# Minibinder mutations against YbeY

The target is endoribonuclease YbeY from Lawsonia intracellularis.

Target sequence: MAVILLGNEHIWKLPFCRLEFVAILEKMLSFAKLQTIEVYLVSDTTIAFFNLHYMNCLGITNVLSFPMDDEDLAGSIILSVDAVCRESLLYRQPILDYCLSLLSHGIAHIAGYTHGVEMDKFCSNLLLPFKLA

Starting binder: NRKRLLREFIRRAFAFMSRLEQLEEEIRRNGDASELRELYEALEEEFEKFLADFEERRKKEEEEEQ

Structure prediction before any mutation:
Amino acid sequence: MAVILLGNEHIWKLPFCRLEFVAILEKMLSFAKLQTIEVYLVSDTTIAFFNLHYMNCLGITNVLSFPMDDEDLAGSIILSVDAVCRESLLYRQPILDYCLSLLSHGIAHIAGYTHGVEMDKFCSNLLLPFKLA
Amino acid sequence: NRKRLLREFIRRAFAFMSRLEQLEEEIRRNGDASELRELYEALEEEFEKFLADFEERRKKEEEEEQ
């Protein structure tokens, strides 16, 4: 399993280094039994572009996920770092916890879950090893 | 197929958007940046051509499925 991380120019806005981020994601992939994912760290402008041109939805969103179900790529996640920073402040959540929550939903979607109780349980299990007091 | 087209789109669109953002930041930091502005405009034009080409390829795939 592997994480391909793109958009390194945005990583400094997050409270962890690239190696920590990749290590966390690799543990989530192992639990989800997924092979390789791409994670794109982007701005609000860039994610709004993807939301419009491929999802046919207007506006900014926080995360998009694209299941590929391919031997060499299970899927791709596009994450707005701007949204992570803004929304973690708005919701008064630690920025790391919020970031991982969004990524867990992206991973669950790639694993074949849809919104609902089963996805919520799966995401909770993905996050268990990373909960801090 | 459609998943291969999606993978290509995500990767290439991300590259275009990243480069455009990098140039915007360089222009912002350099007050006198006519060469950077010309490069930005050329890249925007190239991106617009990419988007038009992608939409054309996407429509062809939809027609072949019918």

All structures and binding changes here come from a prediction model's assessment of each mutant, not from measurement.

Mutant 1. Together, p.Lys3Arg, p.Leu6Glu and p.Phe9Leu are predicted to destabilize the complex greatly relative to the starting binder, which remains the reference. Arg3, in the N-terminal loop, adds a hydrogen bond to the backbone of target Met68. In helix 1, however, Glu6 only grazes the patch that leucine covered (target Tyr54, Phe66 and Met68), and Leu9 keeps target Tyr54 but loses Phe49 and Phe50. A charge and a smaller side chain probably suit this hydrophobic surface poorly.

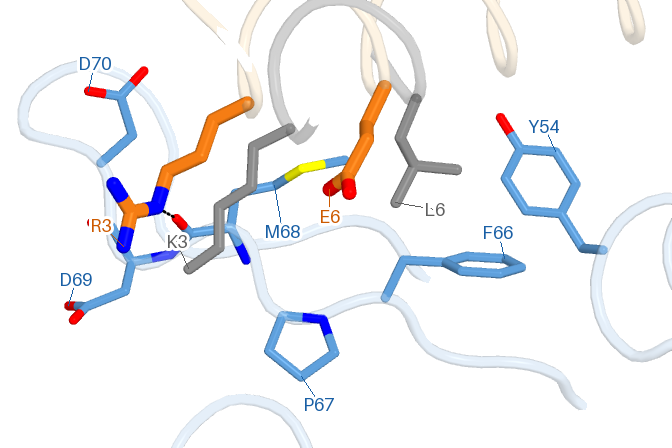
Mutations p.Lys3Arg and p.Leu6Glu near target Tyr54, Phe66 and Met68, with old side chains gray, new ones orange and target residues blue. Throughout, dashed lines are the polar contacts of just the one model drawn; the description keeps to bonds found in a majority of the models.

Mutant 2. With p.Lys3Val, p.Leu6Trp and p.Met17Trp, the binder is less likely to bind, by the model. Val3 adds contact with target Asp70, and Trp17 retains methionine's partners, target Thr45, Thr46 and Phe49. Trp6 reaches only target Tyr54, suggesting that its broad ring cannot settle against Phe66 and Met68 as leucine does.

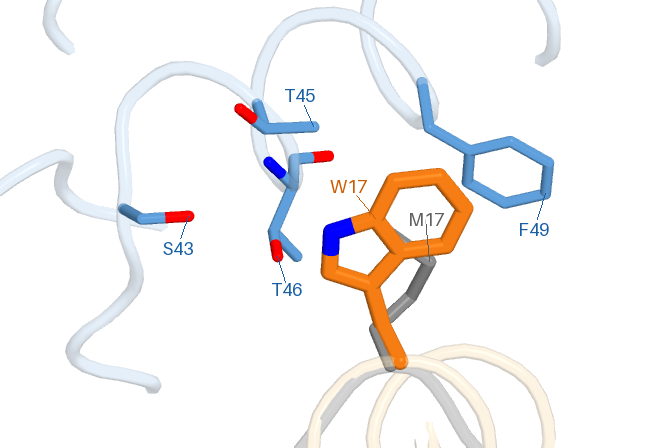
Mutation p.Met17Trp beside target Thr45, Thr46 and Phe49.

Mutant 3. Combining p.Phe9Met, p.Phe14Tyr and p.Met17Ile in helix 1 makes binding far less likely, by the model. Tyr14 gains hydrogen bonds to target Glu9 and the Gly7 backbone, but Met9 gives up the aromatic packing and Ile17 loses target Thr45. Binder Arg7 also trades its salt bridges with target Asp70 and Asp72 for one with Glu38. The new polar contacts apparently cannot offset these losses.

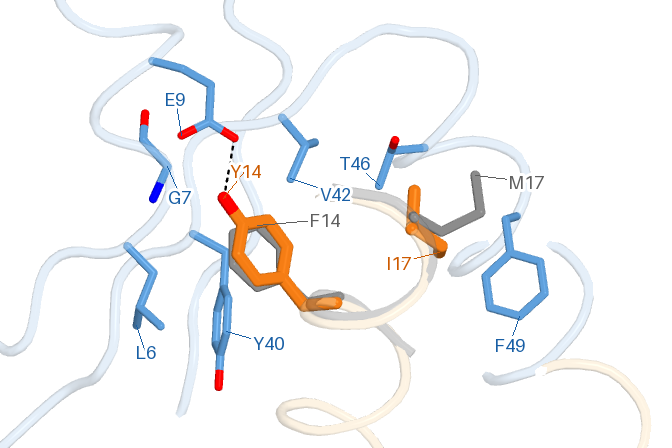
Mutations p.Phe14Tyr and p.Met17Ile near target Gly7, Glu9, Tyr40, Thr46 and Phe49.

Mutant 4. The pair p.Leu6Met and p.Phe9Gly is predicted to destabilize the complex. Met6 stays on target Tyr54 and Met68 but misses Phe66. Gly9 offers only a backbone hydrogen bond to target Tyr54, where phenylalanine lay against three aromatic rings. Lost packing is a plausible cause, and glycine also tends to weaken helices.

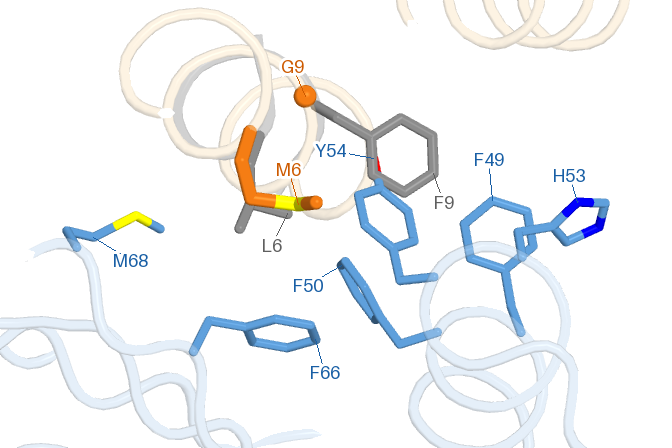
Mutations p.Leu6Met and p.Phe9Gly beside target Phe49, Phe50, Tyr54 and Phe66.

Mutant 5. A binder carrying p.Phe9Ser, p.Ile10Leu and p.Ser18Ala is less likely to bind, by the model. Ser9 hydrogen-bonds to target Tyr54 but leaves Phe49 and Phe50, Leu10 exchanges target Tyr40 for Tyr54, and Ala18 loses a faint contact with target Glu9. Binder Arg7 again swaps the two aspartates for target Glu38. Every mutant lacking the ring at position 9 has so far fallen behind, although each carries other changes.

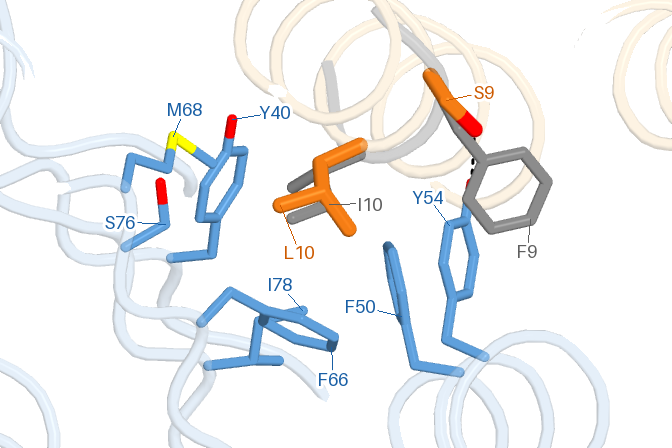
Mutations p.Ile10Leu and p.Phe9Ser near target Tyr40, Phe50, Tyr54 and Phe66.

Mutant 6. Introducing p.Leu6Phe and p.Phe14Arg is predicted to destabilize the complex severely. The model cannot place this binder reliably, so its new contacts are unknown. Arginine may be ill suited to the largely nonpolar site that Phe14 occupies (target Leu6, Gly7, Tyr40 and Val42), and Phe6 may fit less well than leucine.

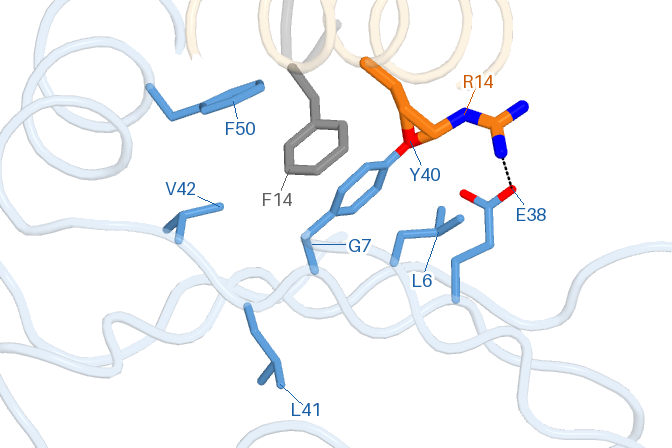
Mutation p.Phe14Arg near target Leu6, Gly7, Tyr40 and Val42.

Mutant 7. The combination of p.Lys3Tyr, p.Phe14His and p.Phe47Leu is predicted to stabilize the complex and becomes the reference. Tyr3 lies against target Asp70 as well as Met68, the smaller His14 touches only target Tyr40, and Leu47 in helix 2 keeps target Phe49. Elsewhere, binder Ser18 and Arg58 gain hydrogen bonds to target Glu9 and the Tyr54 backbone, respectively, and Leu51 reaches target His53, while Phe9 loses target Phe49. The helices may seat better overall, but no single mutation can be credited.

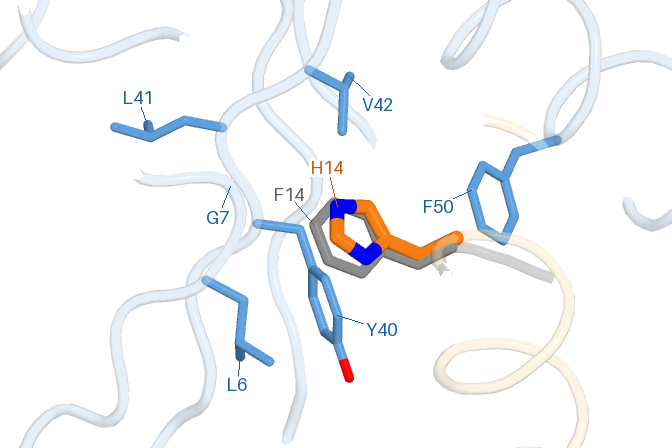
Mutation p.Phe14His near target Leu6, Tyr40 and Val42.

Mutant 8. Adding p.Tyr3His, p.Met17Glu and p.Leu47Val leaves the binder much less likely to bind, by the model. No dependable binding arrangement emerges. Glu17 would put a charge where methionine rests on target Thr45, Thr46 and Phe49, and the smaller His3 and Val47 may cover less of target Met68 and Phe49, respectively.

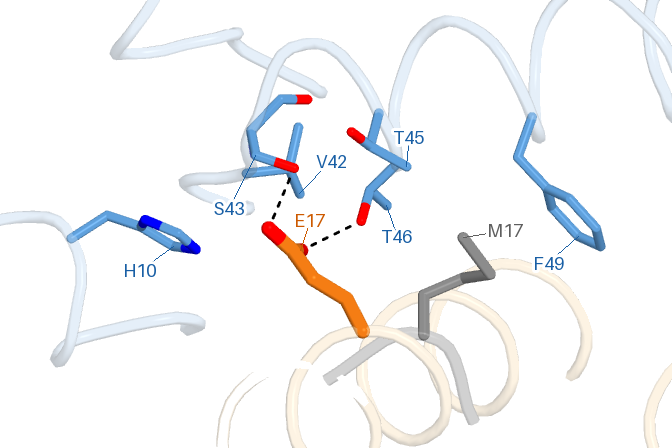
Mutation p.Met17Glu beside target Thr45, Thr46 and Phe49.

Mutant 9. With p.Asn1Ser and p.Glu55Lys, the binder is more likely to bind, by the model, and both are carried into the new reference. Neither original residue has a steady target contact. Ser1 now hydrogen-bonds to target Asp70, possibly securing the N-terminus, while Lys55 in helix 2 still has no partner. Its positive charge might suit this acidic target, but the two effects are not separated.

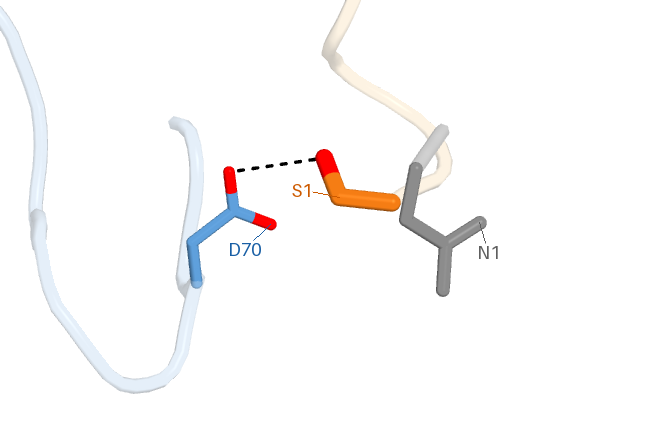
Mutation p.Asn1Ser beside target Asp70.

Mutant 10. The set p.Glu24Gln, p.Arg29Ala and p.Leu51Val is predicted to leave the complex about as stable, so the reference stands. Positions 24 and 29 make no target contact before or after. Val51 preserves leucine's packing against target Phe49 and His53, suggesting that a smaller hydrophobic residue suffices. A new hydrogen bond from binder Lys55 to target His53 brings no evident gain.

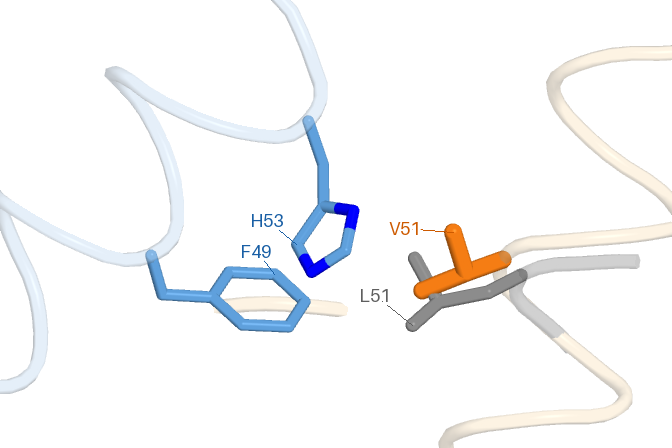
Mutation p.Leu51Val beside target Phe49 and His53.

Mutant 11. After p.Glu38Arg, p.Lys49Ala and p.Glu56Ala, binding is about as likely as before, by the model. These helix 2 positions stay clear of the target with either side chain, which probably explains the tolerance. The added net positive charge yields no benefit, and the mutations are not kept.

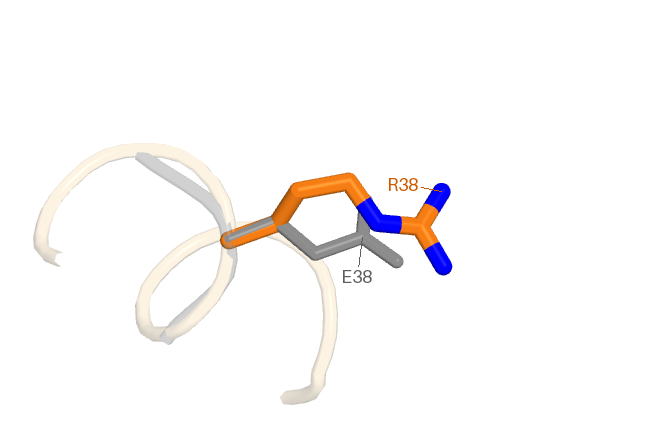
Mutation p.Glu38Arg, with no target residue close enough to draw.

Mutant 12. Together, p.Glu8Lys, p.Glu26Leu and p.Leu39Ala are predicted to destabilize the complex strongly. None of these positions touches the target, yet the interface shifts: binder Phe16 and Phe50 replace Leu47 and Leu51 on target Phe49, and Ser18 loses its hydrogen bond to target Glu9. Shortening Leu39 may disturb packing between the binder's helices, although the contacts do not establish a cause.

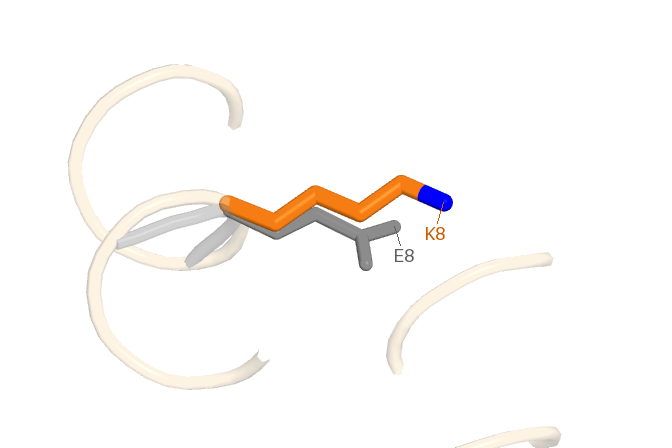
Mutation p.Glu8Lys, with no target residue in drawing range.

Mutant 13. The mutations p.Arg7Ile, p.Ile10Arg and p.Glu21Arg make the binder far less likely to bind, by the model. Its placement becomes uncertain, and each change reverses the chemistry of a helix 1 contact. Ile7 cannot form arginine's salt bridges to target Asp70 and Asp72. Arg10 would bring a charge among target Tyr40, Phe50 and Phe66, and Arg21 replaces the carboxylate that accepts hydrogen bonds from target Ser43 and Thr46.

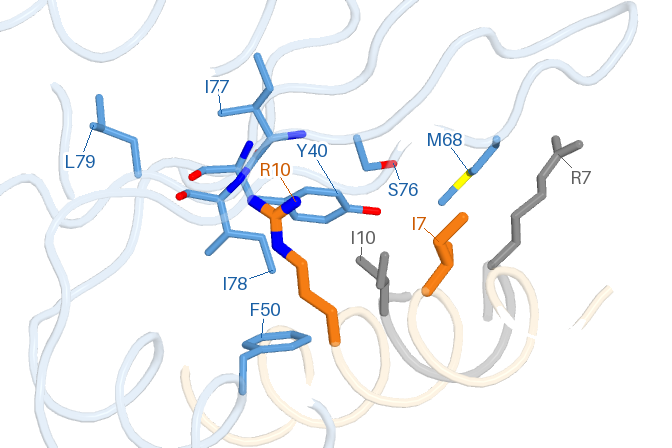
Mutations p.Ile10Arg and p.Arg7Ile laid onto the reference's pose, near target Tyr40, Phe50, Met68 and Ile78.

Mutant 14. Heavy destabilization of the complex is predicted for p.Ala13Leu, p.Met17Glu and p.Arg58Trp. The model finds no convincing orientation, as with the earlier mutant carrying Glu17. Leu13 may also crowd target Phe49 and Phe50, where alanine fits closely, and Trp58 is unlikely to reproduce arginine's hydrogen bond to the backbone of target Tyr54.

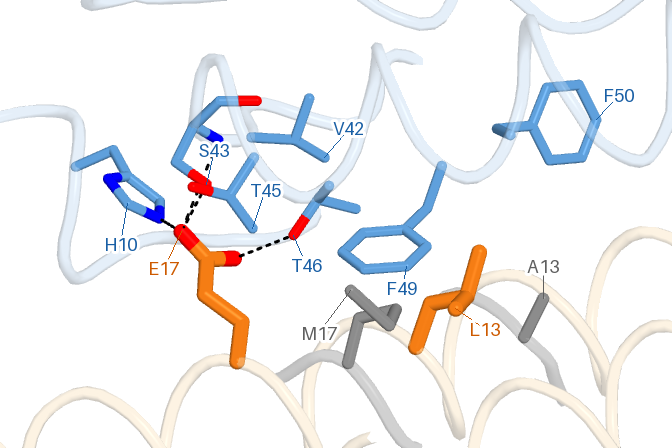
Mutations p.Met17Glu and p.Ala13Leu near target Thr46, Phe49 and Phe50.

Mutant 15. Pairing p.Glu8Lys with p.Lys59Arg has essentially no predicted effect on the stability of the complex, and the reference is retained. Neither position has a lasting contact with the target. Since Lys8 is tolerated here, the loss in mutant 12 more likely involves Leu26, Ala39 or the combination.

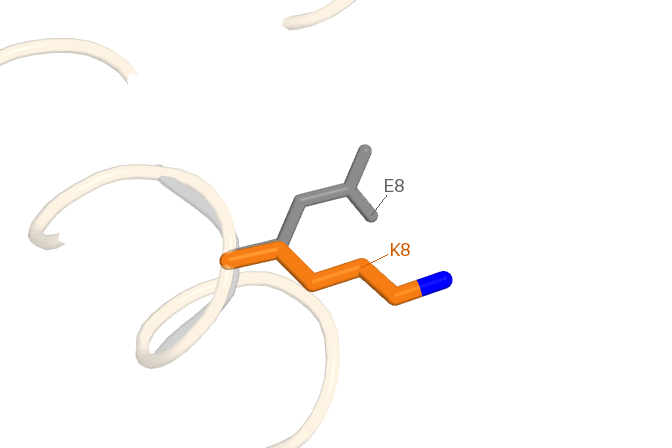
Mutation p.Glu8Lys, too far from the target for any of its residues to appear.

Mutant 16. With p.Arg11Glu and p.Arg58Ala, binding becomes less likely, by the model. Position 11 only brushes target Tyr40 with either residue. Ala58 loses both the packing against target Tyr54 and the hydrogen bond to its backbone. That is the more visible explanation, though reversing the charge at position 11 could contribute.

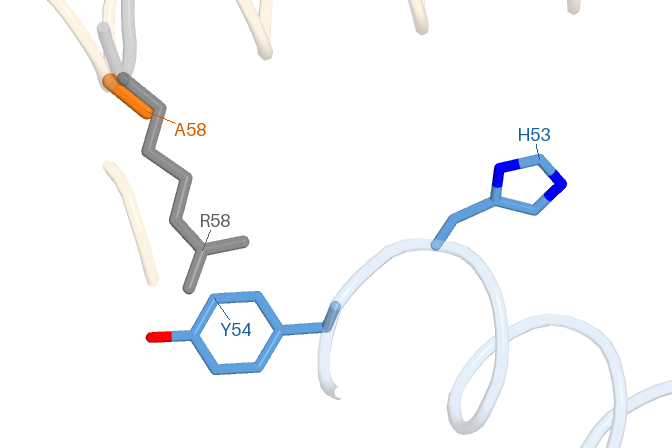
Mutation p.Arg58Ala beside target His53 and Tyr54.

Mutant 17. The trio p.Tyr3Pro, p.Ala13Pro and p.Phe54Leu is predicted to destabilize the complex sharply. The binder has no well-defined position on the target. Proline lacks a backbone amide hydrogen, so Pro13 probably distorts helix 1 where it meets target Phe49 and Phe50. The other mutations remove the rings that rest on target Met68 and Tyr54.

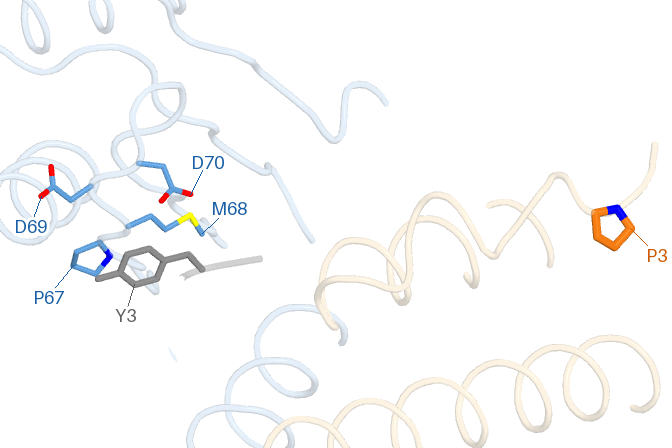
Mutation p.Tyr3Pro laid onto the reference's pose, beside target Met68 and Asp70.

Mutant 18. A binder with p.Ser34Lys and p.Leu43Val is about as likely to bind as the reference, by the model. Both helix 2 positions remain out of contact with the target, and the fold seems to accept the changes. Neither is carried forward.

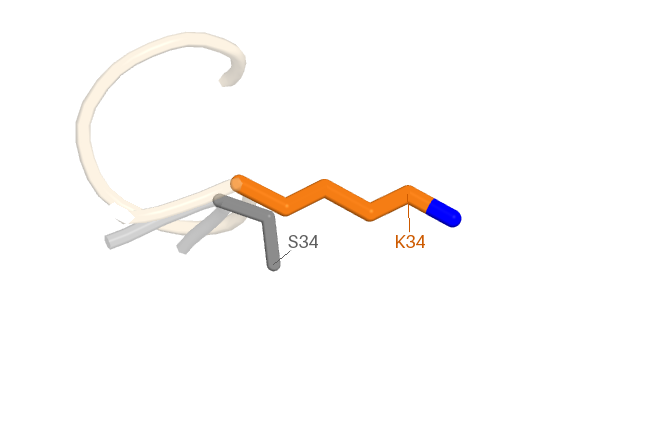
Mutation p.Ser34Lys, with no target residue near enough to show.

Mutant 19. Combining p.Tyr3Lys and p.His14Val is predicted to destabilize the complex greatly. Lys3 keeps target Met68 but loses Asp70, and binder Ser1 and Arg7 also let go of that aspartate. Val14 adds target Val42 and Phe50 to histidine's contact with Tyr40, so touching more residues does not ensure a better prediction. A loosened hold on the target's acidic loop may outweigh the extra packing.

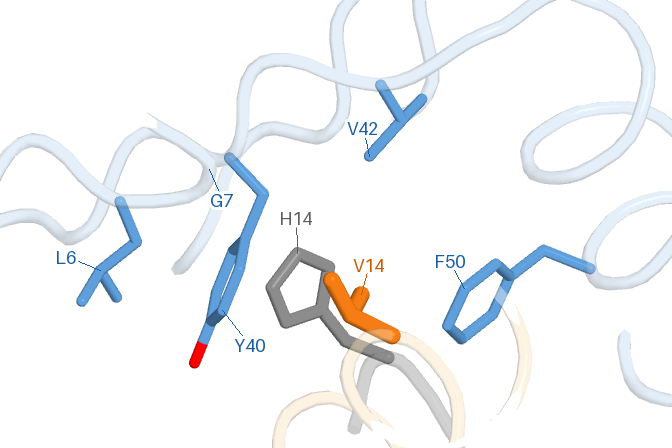
Mutation p.His14Val near target Tyr40, Val42 and Phe50.

The best design overall is mutant 9, carrying p.Asn1Ser, p.Lys3Tyr, p.Phe14His, p.Phe47Leu and p.Glu55Lys. By the model, it is far more likely to bind than the starting binder, and its interface is predicted with confidence.

Final binder: SRYRLLREFIRRAHAFMSRLEQLEEEIRRNGDASELRELYEALEEELEKFLADFKERRKKEEEEEQ

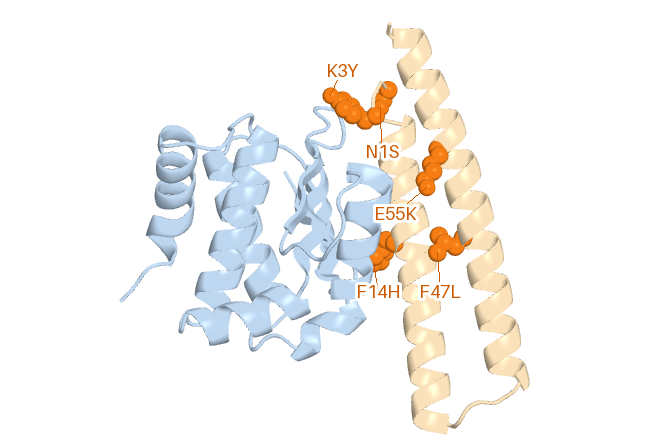
The final complex, with the target pale blue, the binder pale orange and side chains that differ from the start as orange spheres.

The predictions favor a hydrophobic face on helix 1 that covers target Phe49, Phe50, Tyr54 and Phe66. Binder Leu6 and Ile10 supply branched aliphatic side chains, Phe9 an aromatic ring, Ala13 a small close fit and Met17 a flexible nonpolar chain. From helix 2, Leu47, Leu51 (or valine) and Phe54 extend that cover. At position 14, histidine against target Tyr40 features in the best design.

Polar contacts are favored around this core. Binder Ser1, Tyr3 and Arg7 hold the target loop containing Met68, Asp70 and Asp72. Binder Ser18 hydrogen-bonds to target Glu9, Glu21 to target Ser43 and Thr46, and Arg58 to the target Tyr54 backbone.

The predictions argue against charges at positions 6, 10, 14 and 17, large rings at 6, loss of the ring at 9, and bulk or proline at 13. Most changes away from the interface are neutral, though those that may disturb the binder's fold deserve caution. Because every mutant combines several mutations, these preferences for individual positions remain inferences.